# Antibody Fv variants against a cupin domain protein

The target was the (S)-ureidoglycine aminohydrolase cupin domain-containing protein from Alphaproteobacteria.

Target sequence: MTTIYSNVKDDAGRIKAAVAENGAQSYRRMVWEDQGNSDTAVKAAVWIAEPGVYPYPARALEETFVVMEGEADCRIGEGEKRRIGPGTIVVVPKGATAWLEVLTSFRKFAMVVPKP

Starting Fv, numbered sequentially along each chain: VH: EVQLQQSGPELVQPGASVKISCKTSGYTFTDLYIHWVKQSHGKSLEWIGGILAGTGSTSYKQSFKDKATLTVDKSSSTAYMELNSLTSEDSAVYYCATFQFRYWGQGTLVTVSA VL: DILLTQSPAILSVSPGERVSFSCRASQSIDNFLHWFQQRINGSPRLLIEYASTLESGIPSRFSGSGSGTDFTLTINSVESEDIADYYCQQVDELPWTFGSGTKLEIK

Backbone model:
């Protein structure tokens, strides 16, 4: 593993990610992915999305993310719907569904750390 | 557990309209789209359109824009599809689905008599 | 609209055999392809999302591969419960479209 410097606003090398249910596009830019063991690989990525609804099935792994740009409504599992914006940190437990209604151009940094 | 329960079979005459219901449970109804899909006998699946239950916002395949109308009733967590001006080509099984097609209703058979 | 062409229309195999289903898209859709199973008198059931990701609760004998325009669903050892129609669906752009299906028969 080597030192990586990456700016959350850097879009070079982003690839298409989930398409929202209304047809809006999102993108993922990998910052880091541990290549040694996929079951225990740490992943870090920037997610960039146009306005739309992005539902996710029960998460296989815990995810922590911080919103860098834009606003969305967010529901984790059967929890309370919350407006999230720049500086908001969300921890999505393993096994919880996640739901985002992205309201403006949106950017988050996310990290997934597998736990034994 | 997410469940979608559709209304029962319909036998209708040409030129009539039919309204199919899709009652949901096991998730927050207003969060997700409800999609509708047509399957003619012996044929593939065809997406008709979707509705975001929380806002009523709709998206339709162009060929269904004048055929289908999607609505929701938030108080009963129920989505509806109305098909108008029925012809024999509308005879099919119609499905509702949610969560990006992960959960499906059991289907509703619509038969338009010749 | 993106056309999905499935071949063959019918696959007939013996229990325990490996079988592969083909789906070809009319334009590149990266990995934005899903696979569904539909048993007789049943609703479609999602098997594989994004070309290769197995849905929770689906047996590991199912796998998916491919990207761009050519995609494959594989059952590495067919079981009698796998008798069904199989459909691909593209999720790259609206309108969402499905392939024509492949029927799996067991001899």
């Amino acid at each position: 593993m080597t030192t990586i410097y990456s700016n959350v606003k850097d879009d070079a090398g982003r690839i298409k990610a989930a398409v929202a249910e209304n047809g809006a596009q999102s993108y993922r830019r990998m910052v880091w992915e541990d290549q040694g063991n996929s079951d225990t690989a740490v992943k870090a990525a920037v997610w960039i999305a146009e306005p739309g609804v992005y539902p996710y099935p029960a998460r296989a792994l815990e995810e922590t993310f911080v919103v860098m740009e834009g606003e969305a409504d967010c529901r984790i599992g059967e929890g309370e719907k919350r407006r999230i914006g720049p500086g908001t940190i969300v921890v999505v437990p393993k096994g919880a569904t996640a739901w985002l209604e992205v309201l403006t151009s949106f950017r988050k940094f996310a990290m997934v750390v597998p736990k034994p | 557990e997410v469940q979608l329960q559709q209304s029962g079979p319909e036998l209708v005459q040409p030129g009539a309209s039919v309204k199919i219901s899709c009652k949901t449970s096991g998730y927050t109804f207003t969060d997700l789209y409800i999609h509708w899909v047509k399957q003619s006998h012996g044929k593939s699946l065809e997406w008709i359109g979707g509705i975001l239950a929380g806002t009523g916002s709709t998206s339709y395949k162009q060929s269904f824009k004048d055929k289908a109308t999607l609505t929701v009733d938030k108080s009963s967590s129920t989505a509806y599809m109305e098909l108008n001006s029925l012809t024999s080509e509308d005879s099919a099984v119609y499905y509702c689905a949610t969560f990006q097609f992960r959960y499906w209703g059991q289907g509703t058979l619509v038969t338009v008599s010749a | 609209d993106i056309l999905l062409t499935q071949s063959p229309a019918i696959l007939s195999v013996s229990p325990g055999e490996r079988v592969s289903f083909s789906c070809r898209a009319s334009q590149s859709i990266d990995n934005f392809l899903h696979w569904f199973q539909q048993r007789i008198n049943g609703s479609p059931r999602l098997l594989i999302e994004y070309a290769s990701t197995l849905e929770s609760g689906i047996p590991s004998r199912f796998s998916g591969s491919g990207s761009g325009t050519d995609f494959t669903l594989t059952i590495n050892s067919v079981e009698s419960e796998d008798i069904a129609d199989y459909y691909c669906q593209q999720v790259d752009e609206l309108p969402w479209t499905f392939g024509s299906g492949t029927k799996l028969e067991i001899k």

All structures and binding effects here are a prediction model's presumably reasonable guesses, not measurements.

## 1. VH Leu52 to Tyr

In the starting Fv, VH Leu52 of CDR-H2 rested against target Val53. Swapping it for Tyr was predicted to improve binding, and this variant became the template, the basis for further swaps. Tyr kept Val53 and hydrogen-bonded to target Glu101, which probably outweighed some lost CDR-H1 packing.

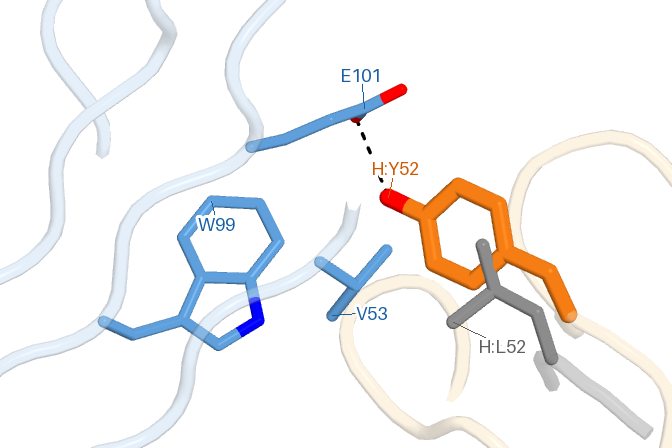
VH Leu52 to Tyr, with the old side chain gray, the new one orange, and target Val53, Trp99 and Glu101 blue. The close-ups each come from a single predicted structure, whose polar contacts are dashed; the text goes by what most predictions agree on, which may be fewer bonds.

## 2. VH Phe99 to Gly

VH Phe99 in CDR-H3 lay against target Pro55, Tyr56 and Pro57. Gly brought a large predicted loss. It made no lasting contact, and neighboring VH Gln100 lost hydrogen bonds to target Val19 and Glu21. Removing the ring likely uncovered the proline patch and loosened the loop.

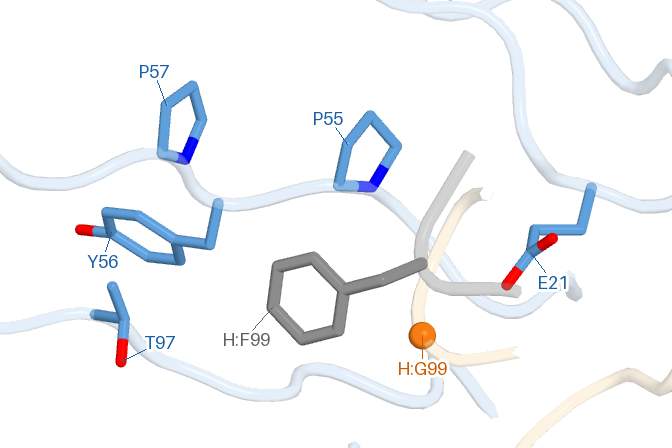
VH Phe99 to Gly, with target Pro55, Tyr56 and Pro57.

## 3. VH Phe99 to Gly, VL Asp92 to Tyr, VL Trp96 to Ser

VH Phe99 covered the proline patch, while in CDR-L3, VL Asp92 formed a salt bridge with target Lys16 and VL Trp96 touched target Val19 and Gly23. Computed binding went down sharply. No reliable pose emerged, but removing two rings and a charge plausibly left too little to hold the target.

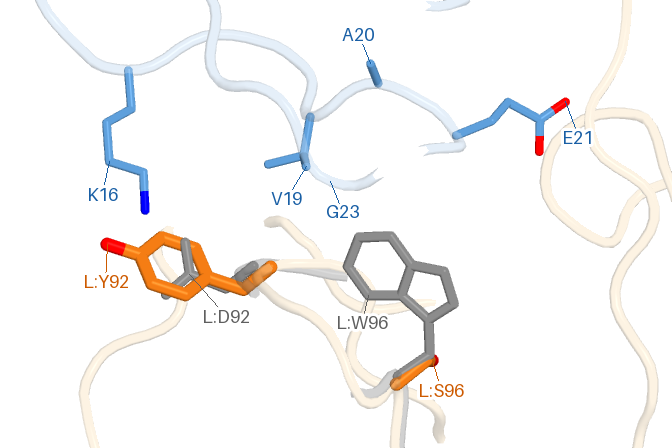
VL Asp92 to Tyr and Trp96 to Ser, overlaid on the template's pose, with target Lys16, Val19 and Gly23.

## 4. VL Asp30 to His

VL Asp30 in CDR-L1 only grazed target Lys16. Predicted binding was essentially unchanged, and the swap was not kept. His was just as peripheral, suggesting that this side chain contributed little.

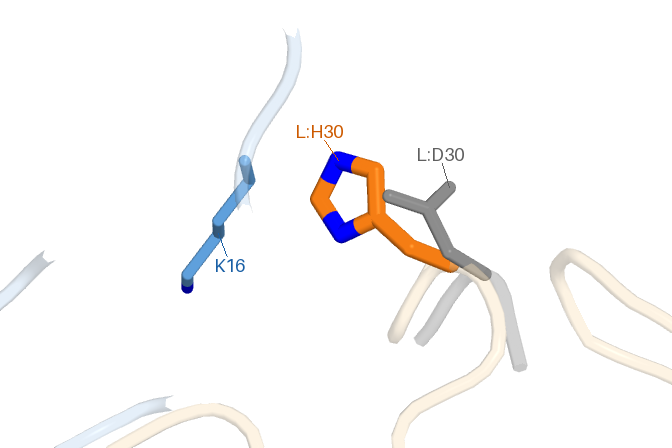
VL Asp30 to His, beside target Lys16.

## 5. VL Phe32 to Leu

VL Phe32 in CDR-L1 contacted target Lys16 and Ala17. Leu gave a predicted gain and joined the template. It touched only Lys16, but VL Tyr50 now met target Ala18 and hydrogen-bonded to the target Val19 backbone, while VL Val91 also reached Val19. The smaller side chain may have let its neighbors settle against this strand.

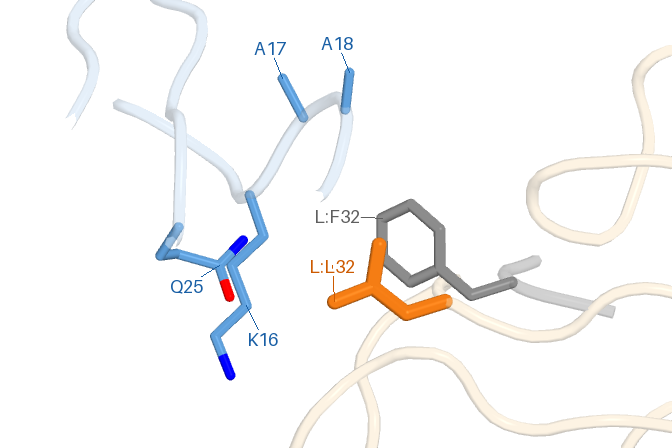
VL Phe32 to Leu, with target Lys16, Ala17 and Ala18.

## 6. VH His35 to Lys, VH Tyr52 to Leu, VL Tyr50 to Gly

VH His35, VH Tyr52 and VL Tyr50 hydrogen-bonded to target Glu21, Glu101 and the Val19 backbone, respectively. Replacing them was predicted to impair binding. Lys formed a salt bridge with Glu21, but Leu lost Glu101 and Gly had no stable contact. The new charge pair apparently could not make up for both tyrosines.

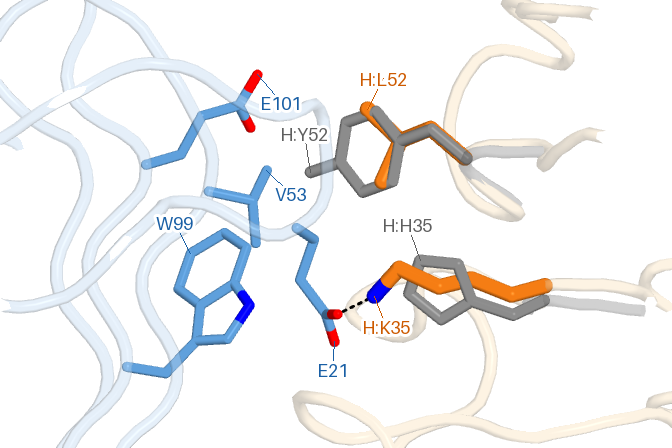
VH Tyr52 to Leu and His35 to Lys, with target Glu21, Val53 and Glu101.

## 7. VH Phe99 to Pro, VL Asp30 to Ser, VL Glu55 to Ala

VH Phe99 covered the proline patch and made a backbone hydrogen bond to target Glu21. VL Asp30 touched target Lys16, and VL Glu55 had no regular partner. Predicted binding was greatly reduced. Pro touched target Glu21 and Pro55 without that hydrogen bond, and VL Tyr50 and Val91 lost their hold on the target strand. Proline's lack of a backbone NH is a plausible cause, although the swap was not tested alone.

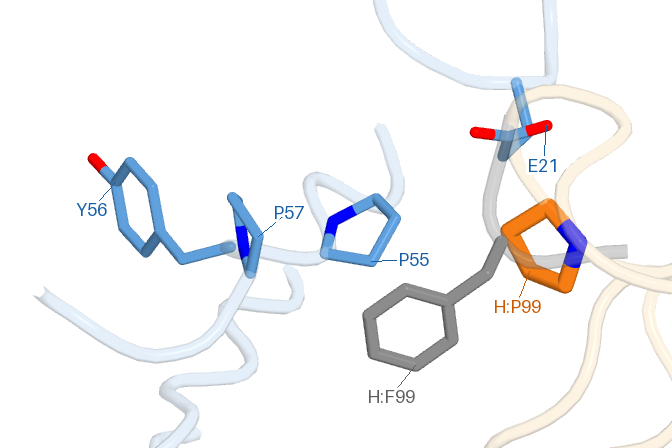
VH Phe99 to Pro, with target Glu21, Pro55, Tyr56 and Pro57.

## 8. VH Tyr33 to Ser, VH Tyr52 to Glu, VL Leu94 to Thr

VH Tyr33 in CDR-H1 lay on target Glu21 and Asn22, VH Tyr52 on target Val53 and Glu101, and VL Leu94 on target Gly23. The combination was predicted to be strongly deleterious. The Fv could not be placed with confidence, so lost aromatic packing and repulsion between the new Glu and target Glu101 remain conjectures.

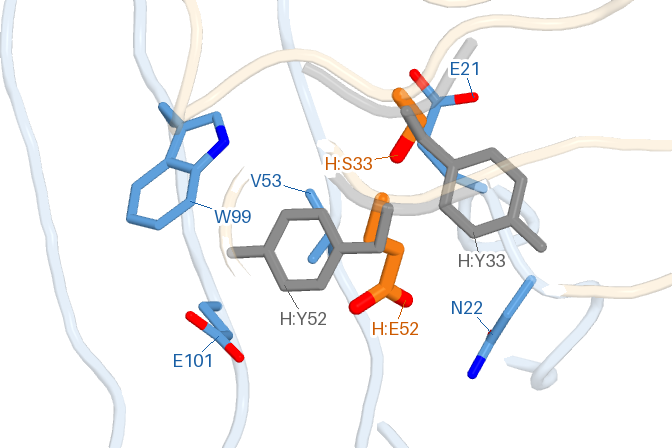
VH Tyr52 to Glu and Tyr33 to Ser, with target Glu21, Asn22, Val53 and Glu101.

## 9. VL Leu94 to Ala

VL Leu94 in CDR-L3 sat against target Gly23. With Ala, computed binding went down. That contact disappeared, and VL Val91 and Trp96 lost target Val19. Since glycine offers only backbone, reaching it probably takes a longer side chain.

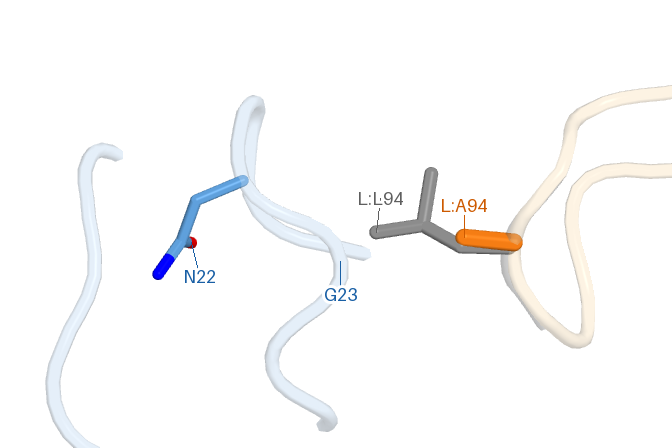
VL Leu94 to Ala, with target Asn22 and Gly23.

## 10. VH Asp31 to Glu, VH Tyr33 to Thr, VL Asp30 to Ile

VH Asp31 formed a salt bridge with target Arg75 and a backbone hydrogen bond to target Trp99. VH Tyr33 covered target Glu21 and Asn22, and VL Asp30 touched target Lys16. The predicted loss was large. Glu and Ile preserved their predecessors' contacts, whereas Thr lost Asn22, making it the likeliest, though unproven, cause.

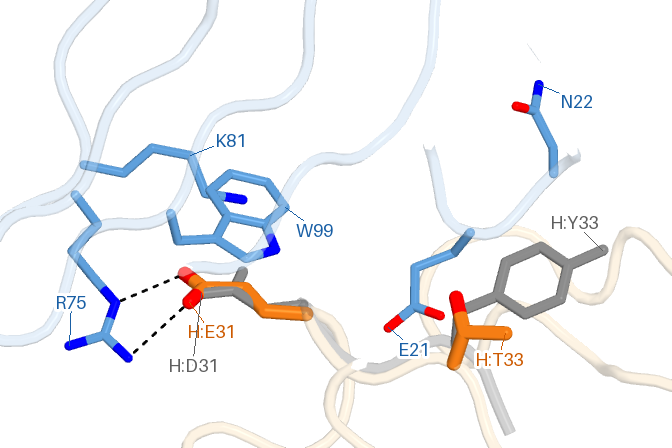
VH Asp31 to Glu and Tyr33 to Thr, with target Glu21, Asn22, Arg75 and Trp99.

## 11. VH Tyr33 to Ile

Here VH Tyr33, over target Glu21 and Asn22, was swapped alone. Ile was predicted to impair binding severely. It kept Glu21 and reached target Val53 but lost Asn22, and the VH Phe99 backbone bond to Glu21 vanished. A branched aliphatic group seemingly could not replace a flat ring against this polar loop.

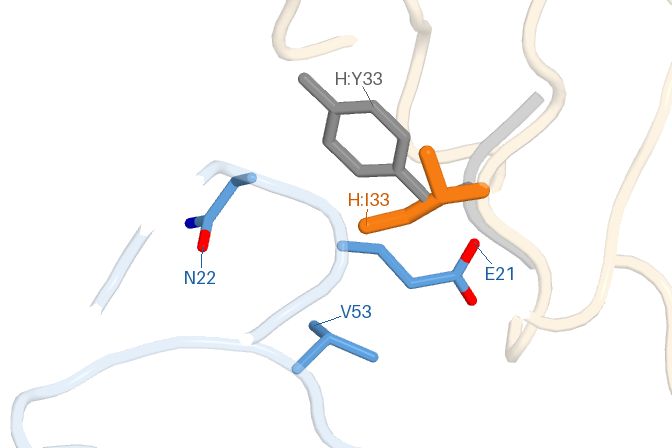
VH Tyr33 to Ile, with target Glu21, Asn22 and Val53.

## 12. VL Asp30 to Trp

VL Asp30 leaned on target Lys16. Trp was predicted to be neutral, so the template kept Asp. The ring touched the same lysine and no other contact changed, consistent with a tolerant position at the rim.

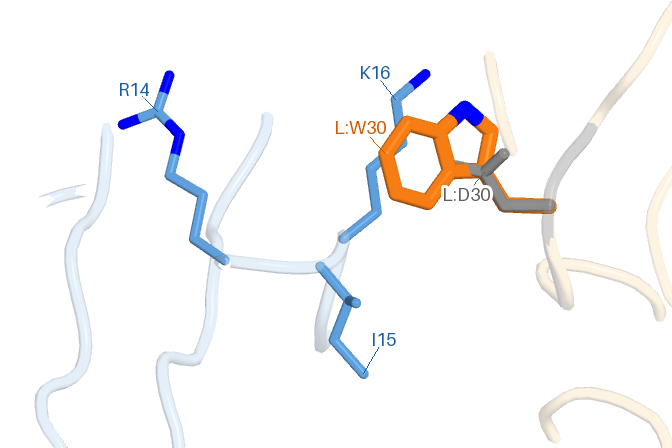
VL Asp30 to Trp, with target Arg14, Ile15 and Lys16.

## 13. VH Tyr33 to Trp, VH Tyr52 to Phe, VL Tyr50 to Leu

VH Tyr33 contacted target Glu21 and Asn22, VH Tyr52 target Val53 and Glu101, and VL Tyr50 target Ala18 and Val19. Predicted binding was reduced. Trp kept both partners and added Val53, Phe retained its packing without the Glu101 hydrogen bond, and Leu made no consistent contact. The loss may therefore owe more to the latter two swaps.

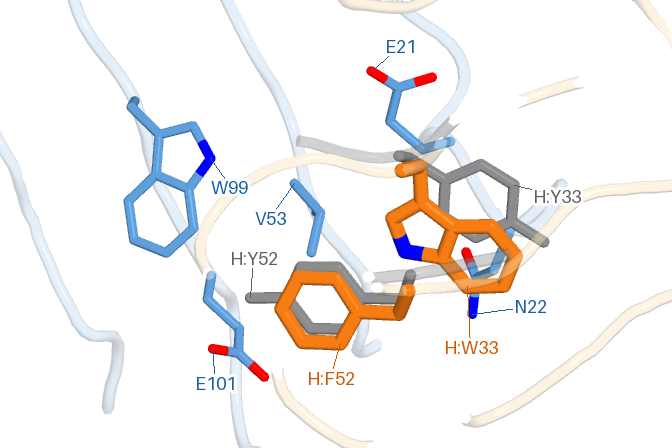
VH Tyr52 to Phe and Tyr33 to Trp, with target Glu21, Asn22, Val53 and Glu101.

## 14. VH Phe99 to Leu, VH Gln100 to Leu, VL Asn31 to Asp

VH Phe99 covered the proline patch, both it and VH Gln100 made backbone hydrogen bonds to target Glu21, and VL Asn31 brushed target Lys16. Computed binding went up, and all three swaps entered the template.

Both backbone bonds survived. VH Leu99 kept only Pro55 of the patch, but VH Leu100 added packing against target Val19 and Pro55, and VH Arg102 gained a hydrogen bond to the Pro55 backbone. VL Asp31 had no stable partner. Better hydrophobic fit in CDR-H3 is a reasonable explanation, though no single swap can be credited.

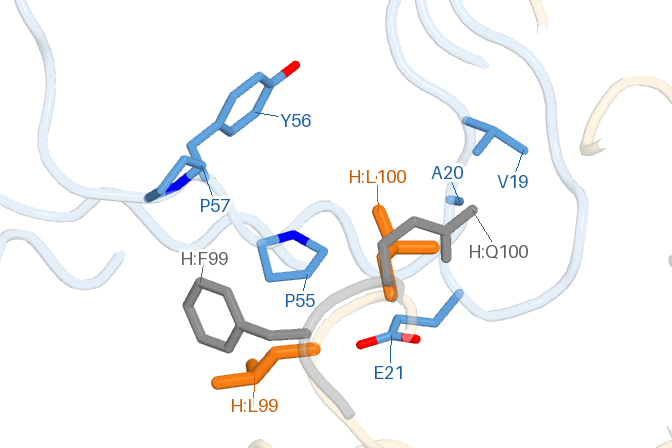
VH Gln100 to Leu and Phe99 to Leu, with target Val19, Glu21, Pro55 and Pro57.

## 15. VH Tyr33 to Lys, VH Leu100 to Ser, VL Asp92 to Tyr

VH Tyr33 lay on target Glu21 and Asn22, VH Leu100 spanned target Val19, Glu21 and Pro55, and VL Asp92 paired with target Lys16. A large predicted loss followed. The pose was too uncertain to interpret, but giving up central packing and a salt bridge together was presumably costly.

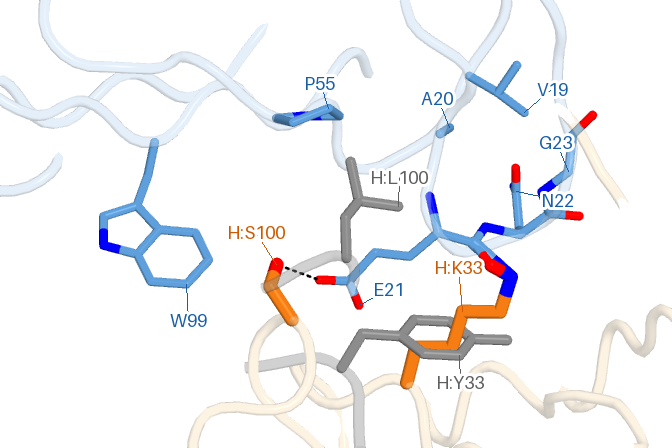
VH Leu100 to Ser and Tyr33 to Lys, with target Val19, Glu21, Asn22 and Pro55.

## 16. VH Tyr52 to Trp

VH Tyr52 touched target Val53 and hydrogen-bonded to target Glu101. Trp was predicted to be deleterious. It still contacted both residues but lacked the hydrogen bond, suggesting that a well-placed hydroxyl mattered more than ring size.

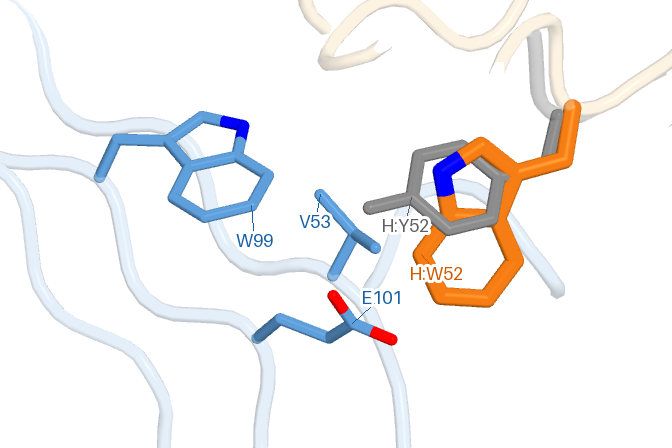
VH Tyr52 to Trp, with target Val53, Trp99 and Glu101.

## 17. VH Tyr33 to Asp, VH His35 to Tyr, VL Leu94 to Gly

VH Tyr33 and His35 both engaged target Glu21, and VL Leu94 touched target Gly23. Predicted binding fell steeply. There was no dependable pose to explain why, though Asp might repel Glu21, Tyr might crowd it, and Gly would hardly reach Gly23.

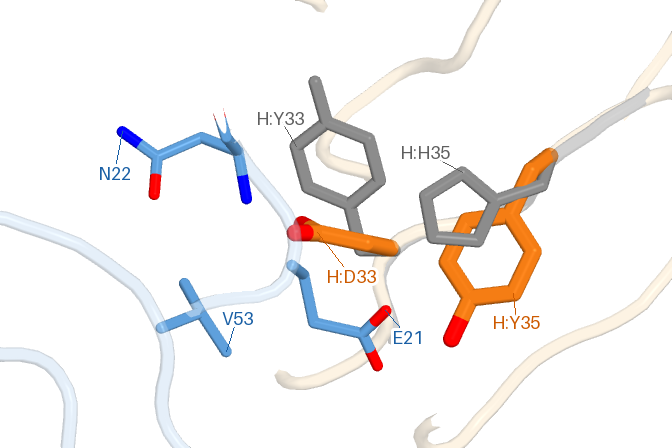
VH Tyr33 to Asp and His35 to Tyr, overlaid on the template's pose, with target Glu21, Asn22 and Val53.

## Final design and what the target wants

Variant 14 was the best overall, with a confidently modelled interface and predicted binding greatly improved over the start. It carried VH Leu52 to Tyr, Phe99 to Leu and Gln100 to Leu, plus VL Asn31 to Asp and Phe32 to Leu.

Final sequence: VH: EVQLQQSGPELVQPGASVKISCKTSGYTFTDLYIHWVKQSHGKSLEWIGGIYAGTGSTSYKQSFKDKATLTVDKSSSTAYMELNSLTSEDSAVYYCATLLFRYWGQGTLVTVSA VL: DILLTQSPAILSVSPGERVSFSCRASQSIDDLLHWFQQRINGSPRLLIEYASTLESGIPSRFSGSGSGTDFTLTINSVESEDIADYYCQQVDELPWTFGSGTKLEIK

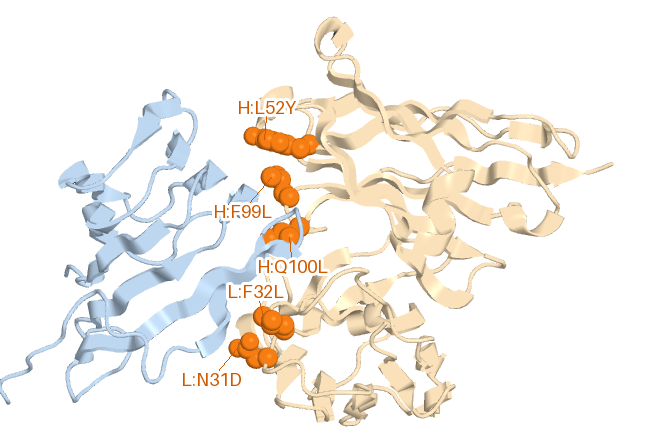
The final complex, with the target pale blue, the Fv pale orange and side chains that differ from the start as orange spheres.

The predictions favored surrounding target Glu21 with an aromatic ring at VH 33, preferably Tyr, a hydrogen bond from VH His35, and backbone bonds from VH 99 and 100. Hydrophobic side chains suited those last two positions, with a pair of leucines covering target Val19 and Pro55. At VH 52, Tyr was preferred, probably for its bond to target Glu101.

On VL, the predictions favored Leu over Phe at 32, Tyr50 against the target Val19 backbone, and Leu94 reaching target Gly23. Acidic VH Asp31 faced target Arg75 and Lys81, and VL Asp92 faced target Lys16, although neither was tested alone. VL 30 tolerated His and Trp without predicted benefit.

The predictions argued against nonaromatic residues at VH 33, Gly and probably Pro at VH 99, losing the hydroxyl at VH 52, and shortening VL Leu94.